A binder at this site has to satisfy strands and loops that mix greasy side chains with charged groups and exposed backbone. It must cover the nonpolar patches while replacing the hydrogen bonds that the polar groups would otherwise make with water. The target here was a dirigent protein from a grass (Poaceae), and the binder was a nanobody. All structures and binding verdicts came from predictions of the interface, with no experiment behind them.

Target sequence: MASSKKLLLLAAQLLFVAASWTSPPVVHASPGGGGGGTSMKRTHIRVYVHERFSGPNSTVATVVPSPLGNESSTFGMVGALDDELRASPDAASPIVGRFRGVFVGTDLADDEEYVSSVTVVFTAGSDHHGRSTLSLQGQYRFPVEDDVVERAVVGGTGRFRRATGYSLLKVVSATTEAAVFQLDLFVFTPRAGY

Starting nanobody: QVQLVETGGGLVQPGGSLRLSCTASGYSISSANMNWVRQAPGKGLEWLSGILSYIGFTYYVDSVKGRFTISRDNAKNTLYLQMNSLQPDDTAVYFCARIDYDNLNGPTDYWGQGTQVTVSS

Predicted complex (target, then binder):
């Protein structure tokens, strides 16, 4: 019965193939250009989330099973994740951070709708203990082909203090055991003196 | 059209230094993640170091931390790898690479042709 919920979650993930995606236009922070009259610095960061669903190296765990007696429901389940962020879709590319969070099943009528709170932790960029983070919040369904998951950037730490913005997540590749997602972060921070 | 051209390889004695350059054309080097990758004789590709687009966060694999320094000069559209304390097992062809998704074409890889680094006495 617990395997039925895990199998249903895997079945939703199995709908992915290696995808060719059209994305919304990517917004880059322009070097030397702080857009006319704005008090915000704009930054675009693209990294890749490497998630494993099964085996001894799973990066996802069910913490609380759904309280419904029906094993097909995800409502009220609580899960945790701790995924590698890498510089490219290649599983051998260097780790540049972590994609860490919790998610809760939040659709009583249908399965596979979640609210998530995610911290993006950068290990790249600093040799001192001041790792920078971004806080992402939003509802999502596990993305299938052509889906884009949007989460708000609701804050950050270090170089991202007072950050706002949004993030877009889409599938690059998926198997029954693992997925790779492209994560685009569009981050706005106050300029110095604002 | 995106092109990457590496220069700066050569023969060096153990403990020596080299600076590799990778000049990009067809795009701004700051707009993509850029990487250094090497291939030793008879071995697969080994990722070494990179720099994230715009934000400029750098990363290194453990085997080169403290010896190699990645940097970029956006005005010259050029990526650098300063390699110090070179040892014979650093002998390889060194590539710069851009790995990204294109909105129209999906995953795209751009590689330079590579530059040979040989460390021997």
């Amino acid at each position: 019965m617990a395997s039925s919920k895990k199998l249903l979650l895997l079945a939703a993930q199995l709908l992915f193939v290696a995808a060719s995606w059209t994305s919304p236009p990517v917004v880059h922070a322009s070097p030397g250009g702080g857009g006319g009259g704005t008090s915000m610095k704009r930054t675009h960061i693209r990294v890749y989330v490497h998630e494993r669903f099964s085996g001894p190296n799973s990066t996802v765990a069910t913490v609380v099973p759904s309280p419904l007696g029906n094993e097909s429901s995800t409502f009220g389940m609580v899960g945790a994740l701790d995924d590698e962020l890498r510089a490219s879709p290649d599983a051998a590319s260097p780790i540049v951070g972590r994609f860490r969070g919790v998610f809760v099943g939040t659709d009583l009528a249908d399965d596979e709708e979640y609210v998530s709170s995610v911290t993006v932790v950068f290990t790249a960029g600093s040799d001192h203990h001041g790792r920078s983070t971004l806080s992402l919040q939003g509802q999502y369904r596990f993305p299938v082909e052509d889906d884009v998951v949007e989460r708000a950037v609701v804050g950050g730490t270090g170089r991202f203090r007072r950050a706002t913005g949004y993030s877009l997540l889409k599938v690059v590749s998926a198997t029954t055991e693992a997925a790779v997602f492209q994560l685009d972060l569009f981050v706005f921070t106050p300029r110095a003196g604002y | 059209q995106v092109q990457l051209v590496e220069t700066g390889g050569g023969l060096v004695q153990p403990g020596g230094s080299l600076r590799l350059s990778c000049t990009a054309s067809g795009y701004s080097i700051s707009s993509a993640n850029m990487n250094w990758v090497r291939q030793a004789p008879g071995k697969g590709l080994e990722w070494l170091s990179g720099i994230l687009s715009y934000i400029g966060f750098t990363y290194y694999v453990d085997s080169v931390k403290g010896r190699f320094t990645i940097s970029r000069d956006n005005a010259k559209n050029t990526l650098y790898l300063q390699m110090n304390s070179l040892q014979p097992d650093d002998t390889a062809v060194y590539f710069c690479a851009r790995i990204d998704y294109d909105n129209l074409n999906g995953p795209t890889d751009y590689w330079g042709q590579g530059t040979q680094v040989t460390v021997s006495s």

Numbering runs sequentially along each chain and follows no antibody scheme. Every change was made in the binder.

The short version for the first candidate, Y101L+D102N: likely much worse binding. In the starting CDR3, Y101 rested against target V172, while D102 had no lasting partner. The changes removed an aromatic ring and a negative charge together. The candidate could not be placed reliably on the target, so there were no new contacts to show which loss mattered, and the starting design stayed.

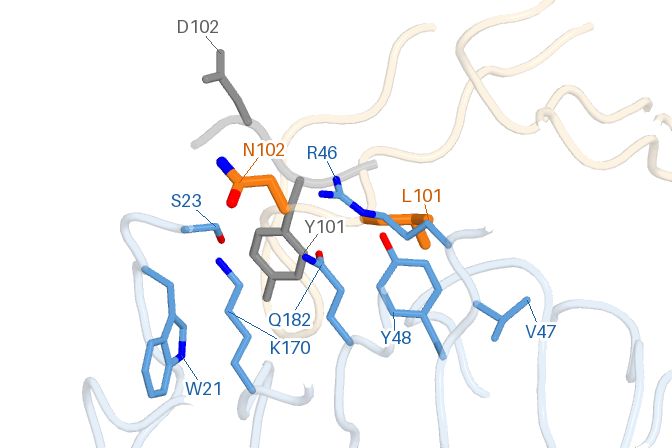
Y101L+D102N overlaid on the earlier pose near target R46, V47 and Y48, with old side chains gray, new ones orange and target residues blue. Only one of the repeated predictions is pictured each time, with dashes for its possible hydrogen bonds; a bond that most other predictions lack is treated as absent in the text.

The predicted effect of Y54D+Y101L on binding was positive, and this became the best design so far. The pose shifted. In CDR2, Y54 had touched target H28, whereas the smaller D54 sat against target T43. Binder position 101 traded its contact with target V172 for a backbone hydrogen bond to target R46. Framework W47 gained contact with target S88 and a hydrogen bond to target D90, although binder D100 lost its salt bridge to R46. Since both candidates carried Y101L, the earlier failure may have come from D102N, or leucine may have needed D54 alongside it.

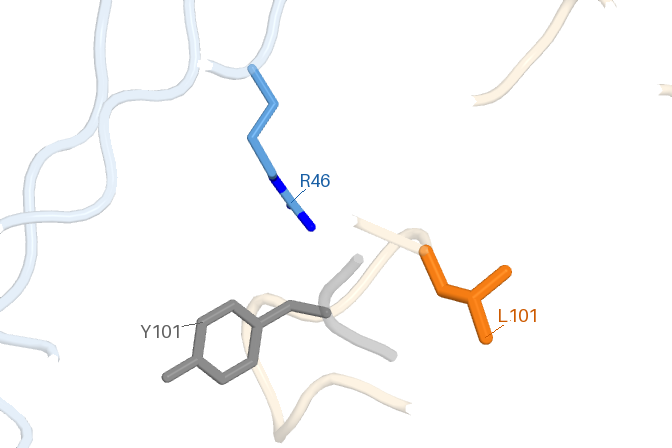
Y101L beside target R46, with the old binder laid onto the new pose.

Swapping in T58M+D100T was predicted to leave a far weaker binder, and neither change was kept. T58 in CDR2 had shared a backbone-to-backbone hydrogen bond with target G125, and D100 in CDR3 only grazed target R46. No dependable pose emerged. Losing the beta-branched threonine may have disturbed that backbone pairing, or the acid near the arginine may still have mattered.

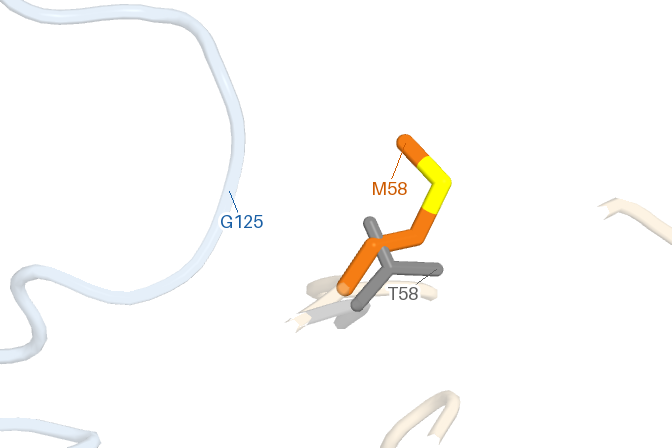
T58M beside target G125.

Taken as a pair, D54Y+D102T appeared to disfavor binding strongly in the model and was dropped. Binder D54 had lain against target T43, with D102 just brushing target H28 and R46. Like the first candidate, this one combined Y54 and L101 with a neutral residue at 102, and it likewise found no convincing placement.

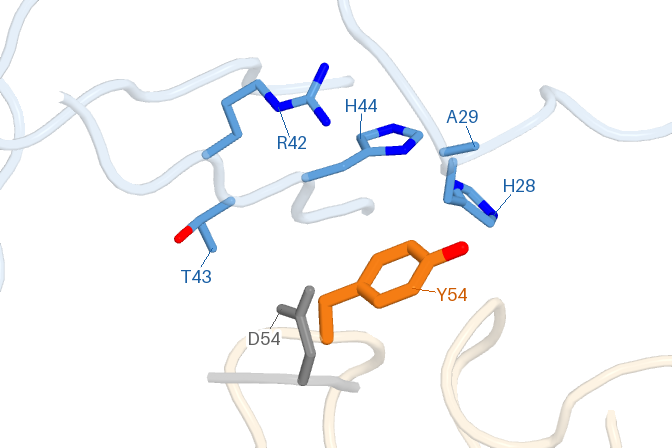
D54Y among target H28, R42, T43 and H44.

L52P+D54Y was expected to weaken the complex severely, so the best design so far stood. L52 in CDR2 had made hydrophobic contact with target V47 and F122, close to where D54 met target T43. Proline restricts the backbone and tyrosine needs far more room than aspartate. Either could have upset the loop, but the new pose was too uncertain to tell.

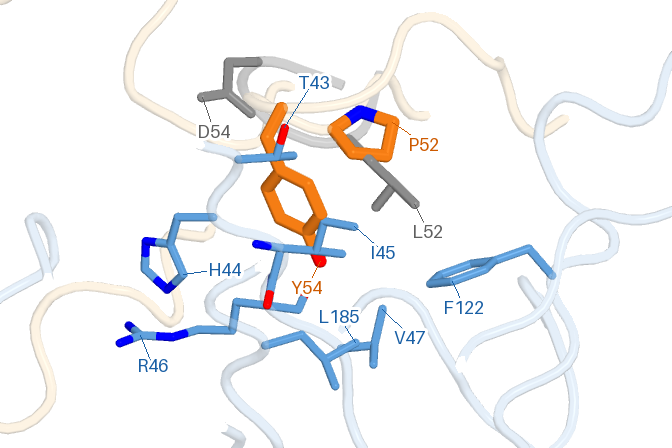
L52P+D54Y overlaid on the earlier pose near target T43, H44, V47 and F122.

Carrying S28A+P107D, the nanobody was predicted to bind about as well as the best design so far, and the pair was not adopted. Neither position 28 in CDR1 nor 107 in CDR3 held a steady target contact before or after. The pose moved, restoring the salt bridge from binder D100 to target R46 while breaking the L101 backbone hydrogen bond to that arginine. Those effects may have cancelled.

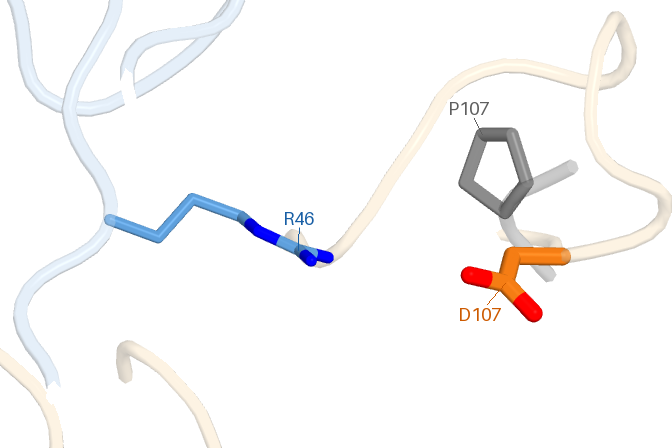
P107D shown with target R46.

The short version for L52T+S53G: predicted binding was far worse, and the candidate was discarded. Binder L52 had covered target V47 and F122, and S53 had hydrogen bonded to the backbone of target H44. Threonine offers less hydrophobic reach than leucine, and glycine has no hydroxyl to donate. Without a trustworthy pose, the contacts could not separate these explanations.

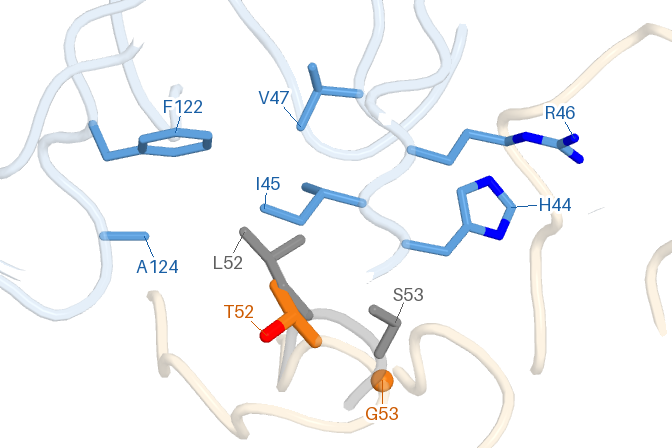
L52T+S53G overlaid on the earlier pose near target H44, V47 and F122.

The computed effect of S53D+I55L was strongly negative, so it too was set aside. Besides the S53 bond to target H44, this stretch of CDR2 had fitted I55 against target T43, I45 and F160, with a backbone hydrogen bond to target R159. The candidate had no well-defined placement. A second acid beside D54 may have been unwelcome, or leucine's different branching may have fitted the patch poorly.

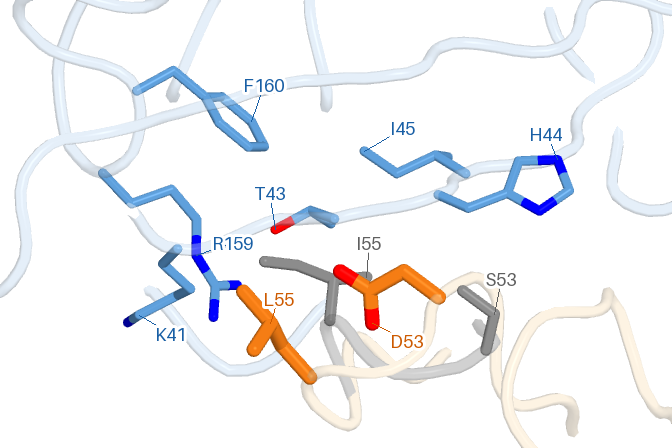
S53D+I55L among target T43, H44, I45, R159 and F160.

Swapping in S53G+T108V gave a far stronger predicted binder, which became the best design so far. The contacts did not readily explain the gain. G53 gave up serine's hydrogen bond to target H44, binder L52 lost touch with target F122, and CDR3 position 108 had no steady partner as either threonine or valine. Glycine may have let CDR2 adopt an easier backbone shape, or valine may have steadied CDR3. This result also cast suspicion on L52T in the earlier pairing with S53G.

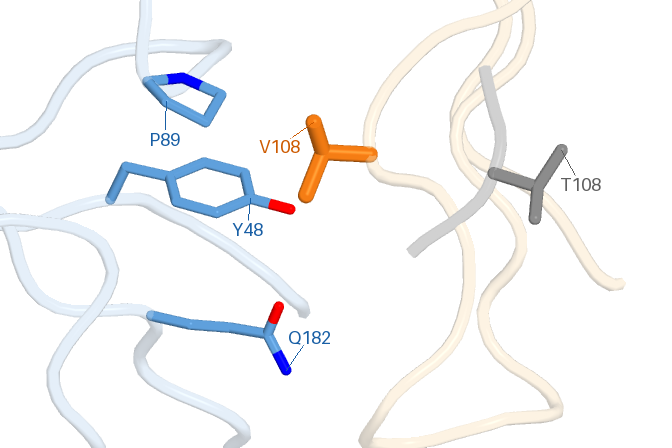
T108V with target Y48, P89 and Q182, the old binder laid onto the new pose.

Taken together, L52Q+D54S appeared to disfavor binding heavily, with no reliable complex predicted, and was rejected. By now binder L52 leaned on target V96, while D54 both touched target T43 and hydrogen bonded to the backbone of target H44. Glutamine made a hydrophobic contact residue polar, and the shorter, neutral serine may not have maintained aspartate's interactions.

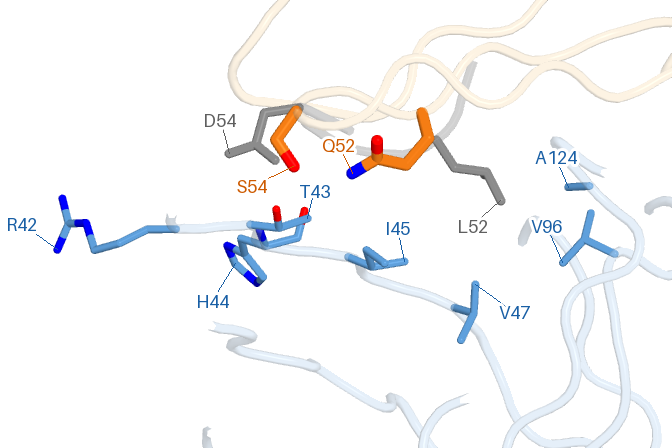
L52Q+D54S overlaid on the earlier pose near target T43, H44 and V96.

N33D+D109Y was expected to weaken the complex greatly and was not carried forward. N33 in CDR1 had hydrogen bonded to the backbone of target R46, whereas D109 in CDR3 had no persistent contact. Asparagine's amide can donate a hydrogen bond and a charged aspartate cannot, which offered a plausible cause. With the pose unresolved, however, the new tyrosine could not be cleared.

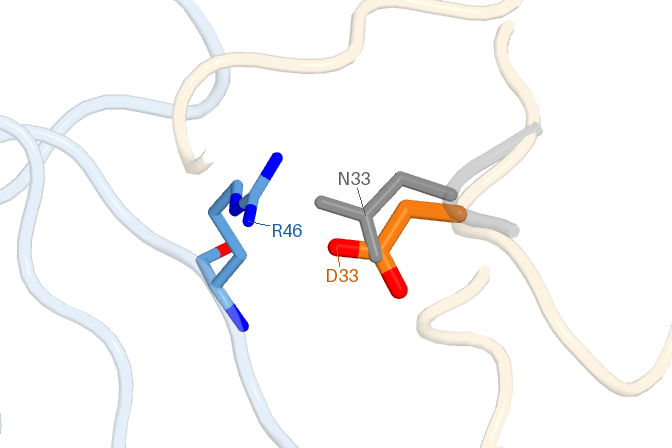
N33D overlaid on the earlier pose beside target R46.

Carrying F57Y+L104K, the nanobody was predicted to bind much more weakly than the best design so far, which stayed in place. F57 in CDR2 had nestled among target F122, A124, G125, R159 and F160. In a shifted pose, tyrosine kept those neighbors except F160, perhaps because its hydroxyl suited the nonpolar patch poorly. In CDR3, K104 lost the backbone hydrogen bond that L104 had made to target Q182, and N103 lost its backbone bond to target R46. Either loop could have accounted for the drop.

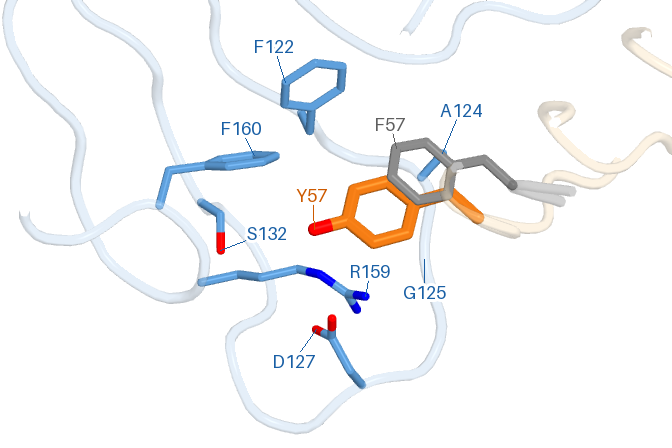
F57Y among target F122, A124, G125, R159 and F160.

The short version for G53A+F57N: much poorer expected binding, no credible pose, and nothing kept. Asparagine removed the ring that had lain against target F122 and F160, leaving a small polar group to cover aromatic surface. Binder G53 had no steady contact, but even an added methyl group could have restricted the loop.

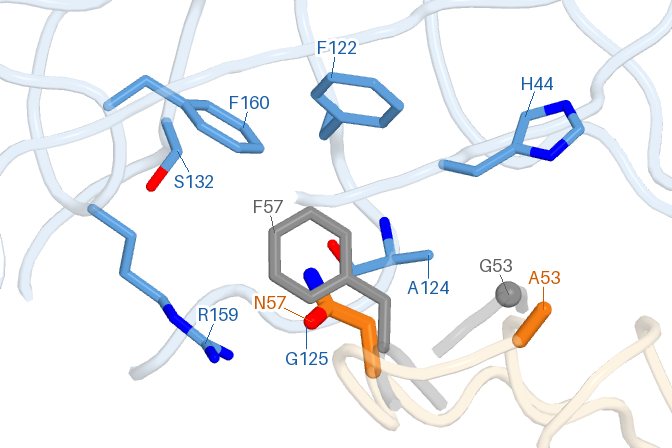
G53A+F57N overlaid on the earlier pose near target H44, F122, R159 and F160.

The modelled effect of N33P+V108T was sharply negative, and the candidate was dropped without a settled placement. Proline could not reproduce the hydrogen bond from binder N33 to the backbone of target R46, and it may also have distorted CDR1. V108 had no regular partner on the target, and the cost of reverting it could not be separated from that of the proline.

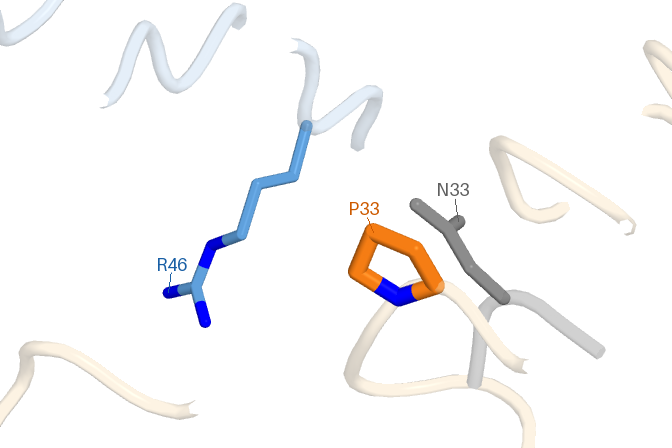
N33P beside target R46.

Swapping in D54Y+F57Y was predicted to leave a much weaker binder, so both were declined. The changes put a bulky ring where D54 had met target T43 and H44, and added a hydroxyl where F57 had met target F122 and F160. No new contacts could be trusted. Each change had appeared in an unfavorable pair before, but neither had been tried alone.

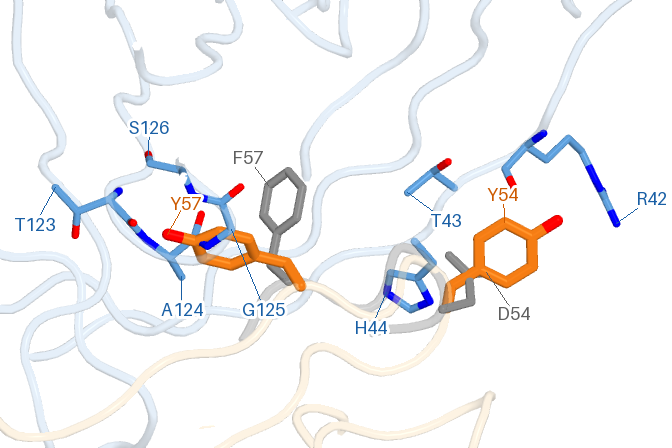
D54Y+F57Y overlaid on the earlier pose near target T43, H44, A124 and G125.

Taken as a pair, D54Y+L101Y appeared to disfavor binding strongly in the prediction and was not kept. Binder D54 had engaged target T43 and H44, and L101 had rested on target R46. With both original tyrosines back, the nanobody had no clear docking position. This suggested that G53 and V108 could not support the interface without at least one of the smaller residues.

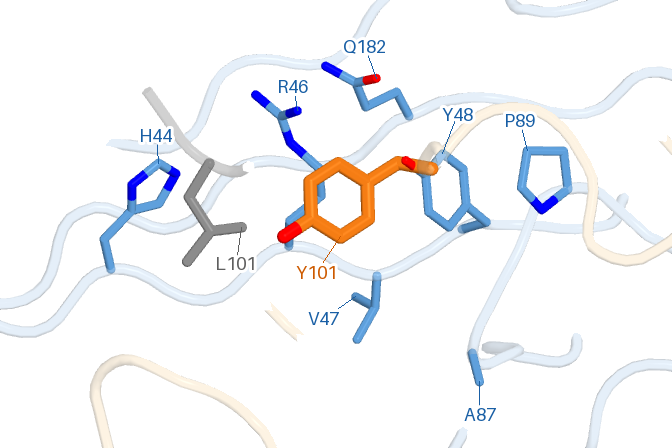
L101Y overlaid on the earlier pose near target R46, V47 and Y48.

The best design overall carried S53G+Y54D+Y101L+T108V. Its predicted binding was far better than that of the start, although confidence in the modelled interface was only moderate.

Final nanobody: QVQLVETGGGLVQPGGSLRLSCTASGYSISSANMNWVRQAPGKGLEWLSGILGDIGFTYYVDSVKGRFTISRDNAKNTLYLQMNSLQPDDTAVYFCARIDLDNLNGPVDYWGQGTQVTVSS

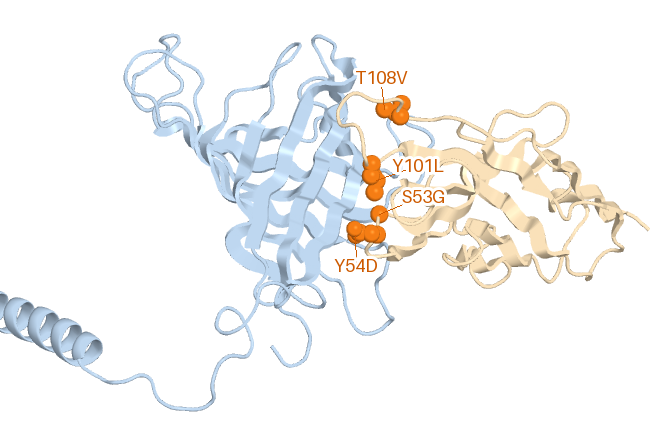
The whole final complex, with the target pale blue, the binder pale orange and side chains that differ from the start as orange spheres.

For this target, the predictions favored a largely hydrophobic CDR2: L52 against target V96, I55 against target I45 and F160, and an unmodified phenyl ring at 57 against target F122 and F160. Binder W47, Y59, V61 and I99 covered the target stretch from A87 to V96. Around that packing, binder N33, D54 and T58 hydrogen bonded to the target backbone at R46, H44 and G125. CDR3 held target R46 through L101 and the backbone of D100 and N103, while L104 and N105 reached target Q182 and K170.

The preferred combinations were aspartate at 54 with leucine at 101, and glycine at 53 with valine at 108. Because every change came with a partner, advice on single positions remains an inference. Within that limit, the predictions favored keeping the amide at 33 and the aspartates at 100 and 102, and avoiding polar residues or proline at 52, a return to tyrosine at 54, and added polarity at 57.